Shaping a minibinder against a HAD-IB family phosphatase

An aspartate, flanked by two alanines in a surface loop, is the most distinctive residue of this site on a HAD-IB family phosphatase from a Dehalococcoidia bacterium. Every structure and effect described here is computed, and none comes from a binding measurement.

The target sequence, possibly one domain of the protein: MHSRPKTLVQCDFDGTVTIGDVGFMLLDGFASGDWRQWEKKYAASEISVGRFNTEVFSMVTADRQTMLDYIKGRVVIRPGFSDFVALCRQREFRLVIVSNGLRFYIEQVLGDIGMPTLEVYAAETDFCPDGLRVEYTGPDGSAVDSGPKNAYTDFFLAEGYRVIYIGDGRSDFLPAQRCNTIFAAADAGGLLPLCRRENVQCHPYTSFHDIINVMEKL

The starting 65-residue minibinder: NEEEFQELLSELREVLAEIMEEGHTTEEQIERLEELQDRLAEVTDGKYSRSSIYQFAMLQVYASQ

Modelled complex:
Amino acid sequence: MHSRPKTLVQCDFDGTVTIGDVGFMLLDGFASGDWRQWEKKYAASEISVGRFNTEVFSMVTADRQTMLDYIKGRVVIRPGFSDFVALCRQREFRLVIVSNGLRFYIEQVLGDIGMPTLEVYAAETDFCPDGLRVEYTGPDGSAVDSGPKNAYTDFFLAEGYRVIYIGDGRSDFLPAQRCNTIFAAADAGGLLPLCRRENVQCHPYTSFHDIINVMEKL
Amino acid sequence: NEEEFQELLSELREVLAEIMEEGHTTEEQIERLEELQDRLAEVTDGKYSRSSIYQFAMLQVYASQ
Repeated sequence: MHSRPKTLVQCDFDGTVTIGDVGFMLLDGFASGDWRQWEKKYAASEISVGRFNTEVFSMVTADRQTMLDYIKGRVVIRPGFSDFVALCRQREFRLVIVSNGLRFYIEQVLGDIGMPTLEVYAAETDFCPDGLRVEYTGPDGSAVDSGPKNAYTDFFLAEGYRVIYIGDGRSDFLPAQRCNTIFAAADAGGLLPLCRRENVQCHPYTSFHDIINVMEKL
Repeated sequence: NEEEFQELLSELREVLAEIMEEGHTTEEQIERLEELQDRLAEVTDGKYSRSSIYQFAMLQVYASQ
């Protein structure tokens, strides 16, 4: 039984750990149709993230290794991430990647930078001949059409964690606004503008060194 | 238009280079990045992905270090 608060960092992946969105990179490289029509509907809140990913990744028939070879050398890691992981270990913070992206590319990228054991919650992928099939599950193992981010934030808060949220996009806003501390990327995505518009306190960043500097003053 | 896109991309690279040289990001630089993102979103409506443009700018800055 724990007698004191414990700290968890819930960290998005695409646009947060990486510069840019690796999922969109794969869609640009391999989708057979116009996936951006679906992205516009998703951005307008006309469809869920589950529906968006189902539709757009069904257009991808490339195999796993072809896609991983394609992203090799194309993915840019946001400066300071390895130092940030080290800080989390030093402070005994639980660092968890929670993403609307696909586990297979997230784990490959993390493995390539020497971090194969980081905790990841993201979509499972079946590499079917007629298109990728993707499924998001929540902390209770049930499917979540809205993606894992909010479900995992609810779960971590219910377990009594002090949650530090790190993100970049509009899908981070709902879960982040309930967290104790928010870091919002200043260089892409919609999280920072939403936080400012809704008067939600957050710390802008462009590197994980900016995040480290703030956390050292906490 | 292409000329405006290249000017905005050049400004983005300059801001990123300043940030990397200083090792941290100032509030003034945050404001500049937000302004550049708004303009780039207007100029690139559907033509290039946001992630591709930013990654391209970062790679160019990184290569010049």

Substitutions are always in the binder, and each variant is built from and compared with the current lead, the best design so far. The starting design is the first lead, and it has no reliably modelled position on the target.

What does Q37I do in the binder's second helix, where Gln37 has no assignable contacts? Predicted affinity is about unchanged. The placement stays uncertain with the nonpolar side chain, and the starting design remains the lead.

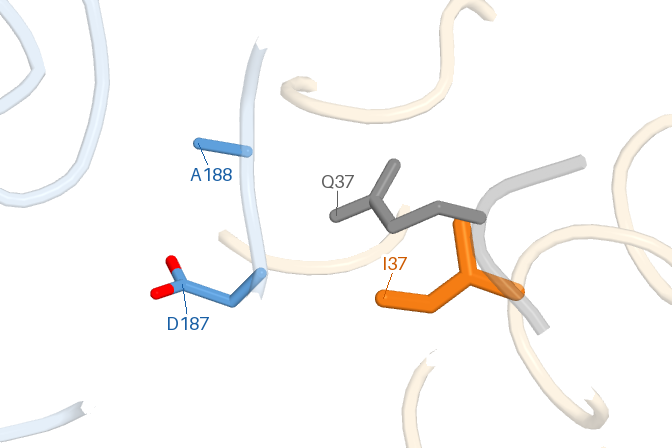
Q37I near target Asp187 and Ala188, with the old side chain gray, the new one orange and target residues blue. Throughout, dashed lines are the polar contacts of just the one model drawn; the text counts only contacts that most of the models share.

How does I19R fare in the first helix, where the binder's Ile19 also lacks a known partner? The predicted effect is negative. No dependable pose emerges, so contacts cannot explain the result.

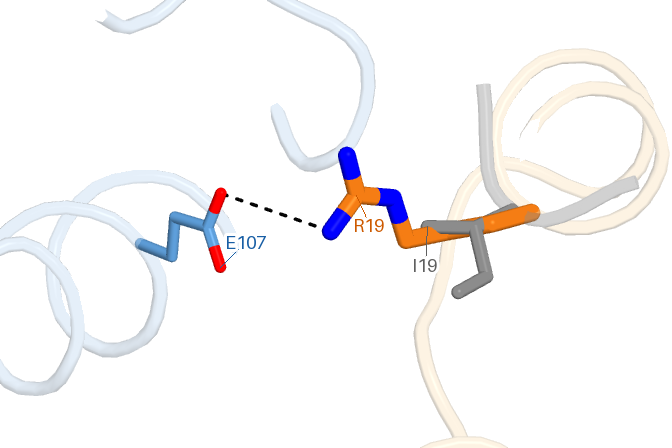
I19R with target Glu107.

Does Q55S matter, shortening the unplaced Gln55 in the third helix? The variant scores about level with the lead. Its position is still unresolved, and serine is not adopted.

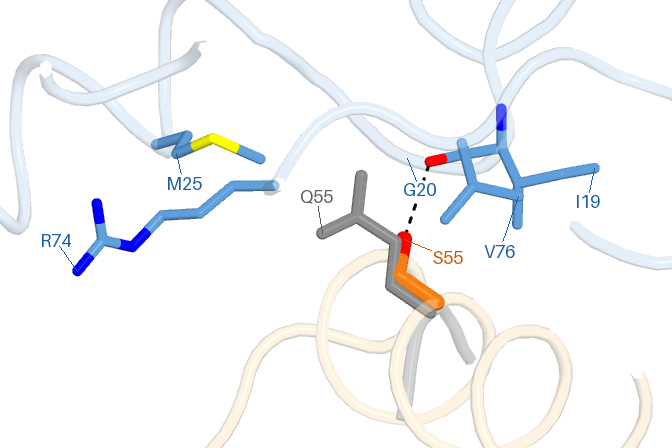
Q55S with target Ile19, Gly20, Met25, Arg74 and Val76.

What about L33D with Q37S, at two second-helix positions with no established contacts? The pair is inferior by the score. There is no trustworthy pose, and neither substitution can be blamed alone.

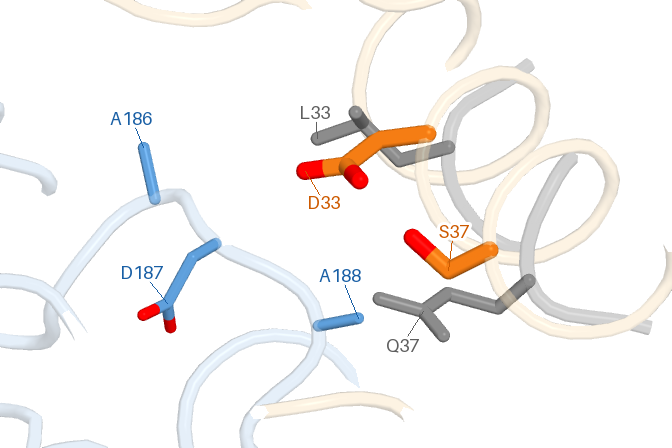
L33D and Q37S with target Ala186, Asp187 and Ala188.

And L33Y, which gives that same unplaced leucine an aromatic ring? Predicted affinity decreases. The pose remains too uncertain to say why, and Leu33 stays.

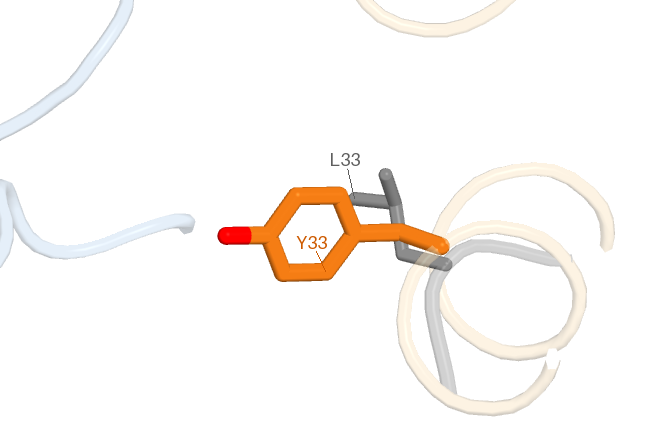
L33Y, with no target residue near enough to draw.

What follows from E34Q, which neutralizes the second helix's Glu34, so far without a known partner? Predicted affinity increases greatly, and this variant becomes the current lead. The binder now has a credible pose, with Gln34 hydrogen bonding to the backbone of target Ala186 and lying against target Leu192. An amide can donate a hydrogen bond to a backbone carbonyl, which a charged glutamate cannot, and losing the charge may also help near target Asp187.

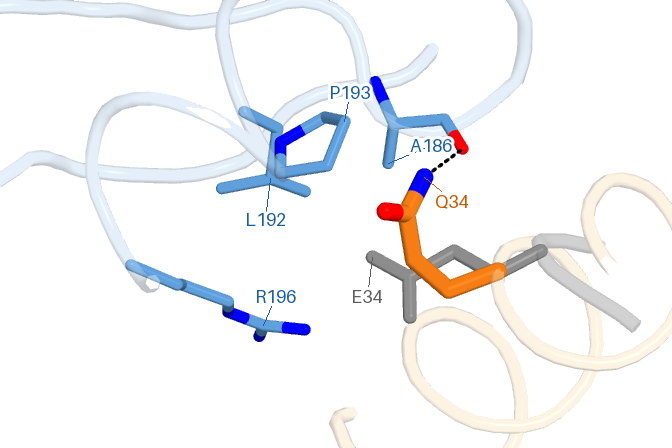
E34Q with target Ala186, Leu192, Pro193 and Arg196.

How does I19K play out, now that the binder's Ile19 grazes target Thr206? It scores far below the lead. The binder loses its defined pose. Arginine also did poorly here, suggesting that a nonpolar side chain suits this position better than a long, positive one, perhaps by supporting the binder's fold.

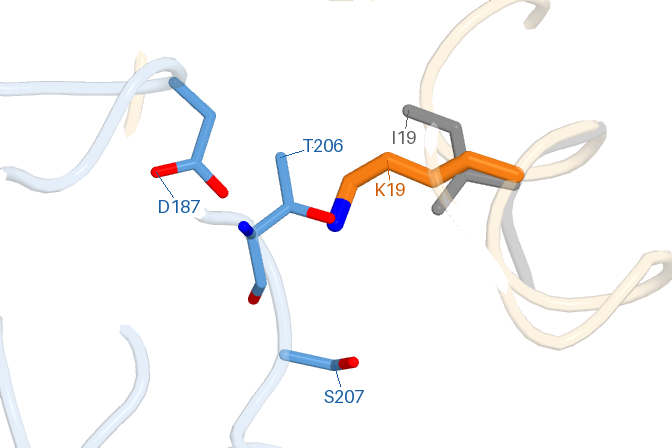
I19K with target Asp187, Thr206 and Ser207.

What do Q37R and Q55W do together? In the lead, Gln37 rests on target Asp187 and hydrogen bonds to its backbone, while Gln55 bonds to the backbone of target Asp21. The predicted effect is neutral, and the lead stands. In a shifted pose, Arg37 only brushes the target's 186–189 loop, while Trp55 lies against target Ile19, Gly20 and Ala188. The salt bridge to target Arg196 passes from binder Glu31 to Glu27, and Gln34 leaves target Leu192. Gains and losses may simply cancel.

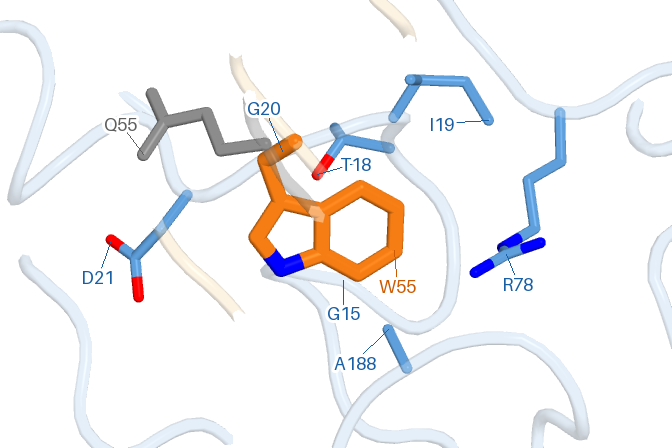
Q55W with target Gly15, Thr18, Ile19, Gly20, Asp21, Arg78 and Ala188.

What comes of G23K, at a binder loop glycine with no lasting target contact? The predicted effect is strongly positive, and Lys23 joins Gln34 in the current lead. The lysine lies against target His209, and its backbone hydrogen bonds to target Asn213. The pose shifts, bringing binder Met20 onto target Pro79, and Gln55 onto target Val76 with a hydrogen bond to the backbone of target Arg74. The Glu31 salt bridge, Gln34's contact with target Leu192 and a bond from binder Ser49 to target Glu39 disappear. The long side chain and a less flexible loop probably help seat the binder in this new position.

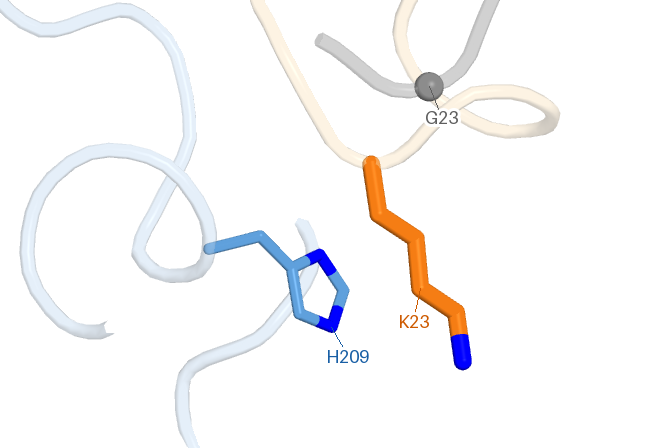
G23K with target His209.

Can M20I alter things, given that the first helix's Met20 sits against target Pro79? Predicted affinity holds about steady. The branched isoleucine makes the same contact, and methionine is retained.

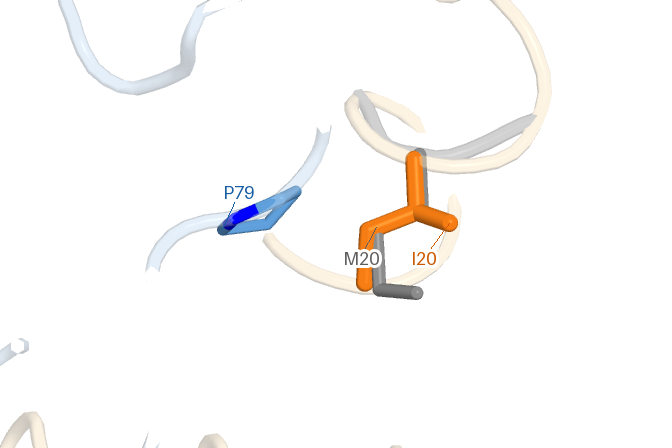
M20I with target Pro79.

What about M20L, at that same contact with target Pro79? It too scores about even with the lead, which is unchanged. Leucine also meets the proline, so a medium-sized nonpolar side chain seems sufficient, whatever its exact shape.

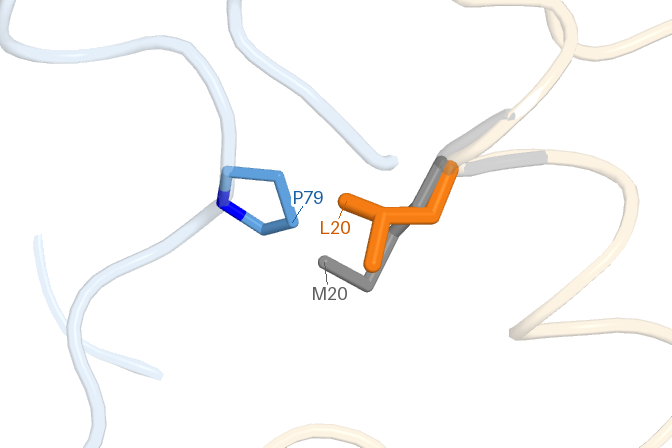
M20L with target Pro79.

How do E27P and R50Y combine? Glu27, in the second helix, skims target Arg196 and Pro204, and Arg50, in the third, lightly touches target Asp187. The variant scores below the lead. Pro27 has no persistent contact, Tyr50 rests on target Ile19, and binder Met58 loses target Val76. Proline may disturb the helix, or the positive charge near the aspartate may be missed; the pair cannot separate these explanations.

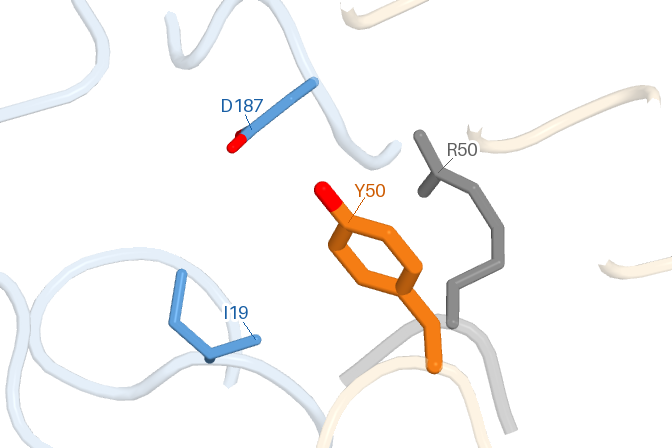
R50Y with target Ile19 and Asp187.

What does L33Y do in this lead, where Leu33 just reaches target Thr206? Predicted affinity decreases sharply. Tyr33 presses on target Ala186, Asp187 and Thr206 and hydrogen bonds to the aspartate, but binder Met58 comes off target Val76. The ring may be too bulky here, which would also fit its earlier result. Added local contacts do not guarantee a better interface.

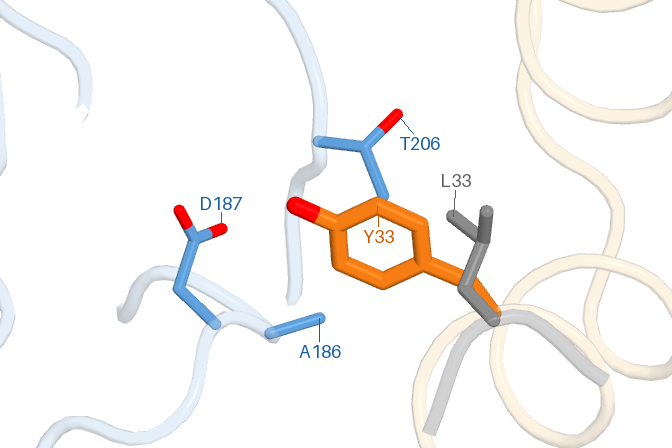
L33Y with target Ala186, Asp187 and Thr206.

What happens with S51L, where the third helix's Ser51 lightly meets target Gly20 and Ala188? The variant is far inferior by the score. Leu51 sits against target Gly20 and Asp21. It plausibly crowds the loop and puts a greasy group beside an acidic residue that prefers water.

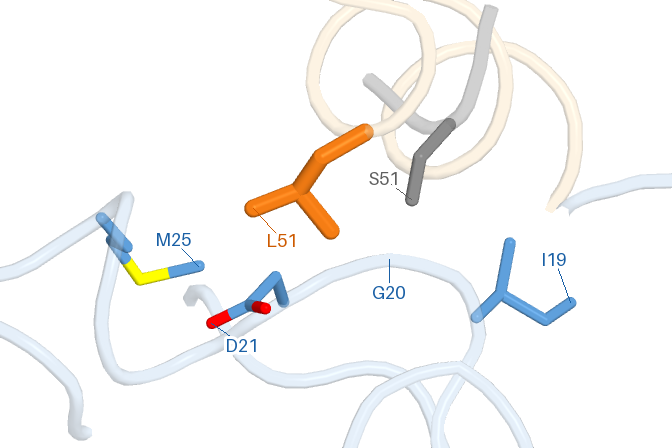
S51L with target Ile19, Gly20, Asp21 and Met25.

How does K23G fare alongside Q34M? Lys23 contacts target His209 and Asn213, and Gln34 bonds to the backbone of target Ala186. The predicted effect is strongly negative. Gly23 hardly reaches its neighbors, and Met34 lies on target Leu192 and Pro193 without the hydrogen bond. Binder Gln37 picks up target Ala186, Gln55 meets target Ile19 and the Glu31 salt bridge returns, but binder Met20, Met58 and Tyr62 lose their contacts with target Pro79, Val76 and Ile77, respectively. Undoing G23K could explain much of the drop, so methionine's own effect is unclear.

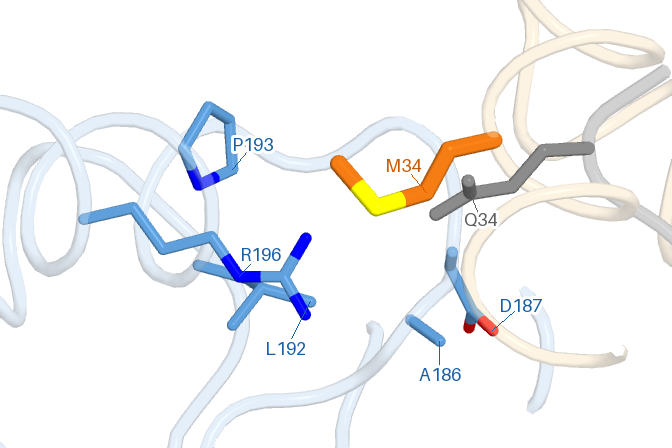
Q34M with target Ala186, Asp187, Leu192, Pro193 and Arg196.

What do A41V and Q55A bring? Ala41, in the second helix, has no regular target contact, while Gln55 touches target Val76 and bonds to the backbone of target Arg74. The variant is superior by the score, and both substitutions enter the current lead. Val41 still has no steady partner on the target, while Ala55 nestles against target Ile19 and Val76. A small nonpolar group may suit that patch, although serine and the tryptophan pair made little difference in earlier leads. Valine could instead act within the binder, so the credit cannot be assigned.

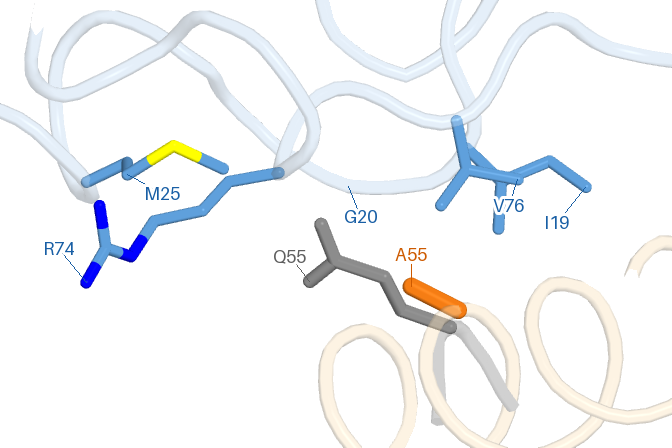
Q55A with target Ile19, Gly20, Met25, Arg74 and Val76.

What results from L16Y, at a first-helix leucine with no sustained target contact? It scores far below the lead. Tyr16 hydrogen bonds to target Asp187, and the pose shifts. Binder Leu33 and Tyr54 gain interactions with that aspartate, and Leu59 meets target Arg74. However, binder Arg50 loses its bond to the aspartate's backbone, Ala55 leaves target Ile19 and Met58 leaves target Val76. The larger ring probably pushes the third helix off its nonpolar patch.

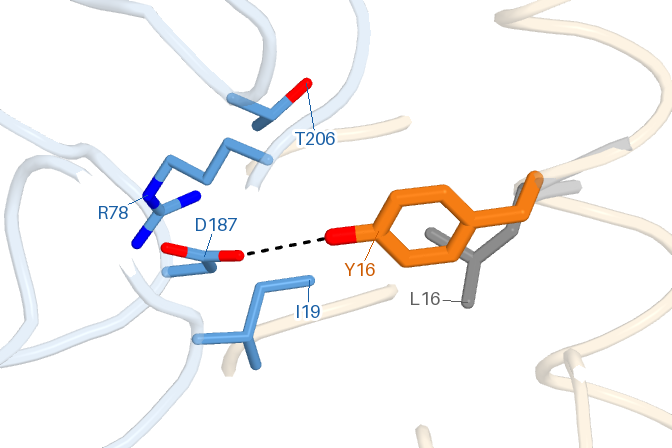
L16Y with target Ile19, Arg78, Asp187 and Thr206.

The best design overall carries G23K, E34Q, A41V and Q55A. It scores far above the start and has a confidently predicted interface.

Its sequence: NEEEFQELLSELREVLAEIMEEKHTTEEQIERLQELQDRLVEVTDGKYSRSSIYAFAMLQVYASQ

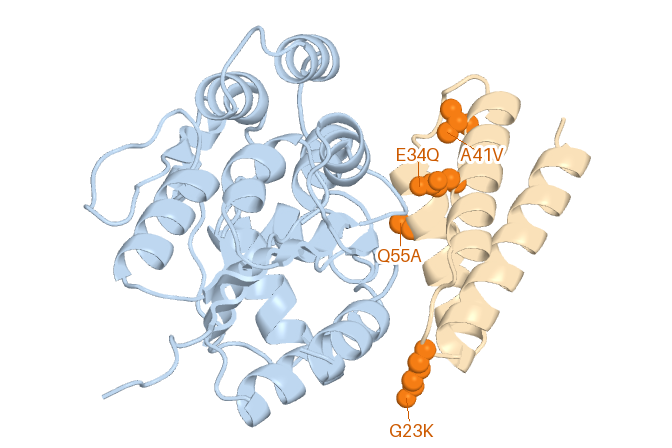
The final complex, with the target pale blue, the binder pale orange and side chains that differ from the start as orange spheres.

The predictions favor a binder that offers hydrogen bond donors to the backbone of target Ala186 and Asp187, as Gln34, Gln37 and Arg50 do. At binder position 34, the neutral amide is much preferred to the acid. They also favor lysine over glycine at binder position 23, against target His209. Nearby, binder Thr25 bonds to target Thr206 and Asp210, Leu33 rests on target Thr206, and Ile30 covers target Ala186 and Pro204.

The target's nonpolar patch of Ile19, Val76 and Pro79 is met by binder Tyr54, Ala55, Met58, Leu59 and Tyr62, the last also bonding to the backbone of target Ile77. Most of these were never varied, so their roles rest on the model alone. Methionine, isoleucine and leucine serve about equally at binder position 20.

The predictions argue against positive charge at binder position 19, leucine in place of the small Ser51, and tyrosine at 16 or 33. Above all, they disfavor reaching for target Asp187 with a bulky ring at the expense of the packing on target Val76.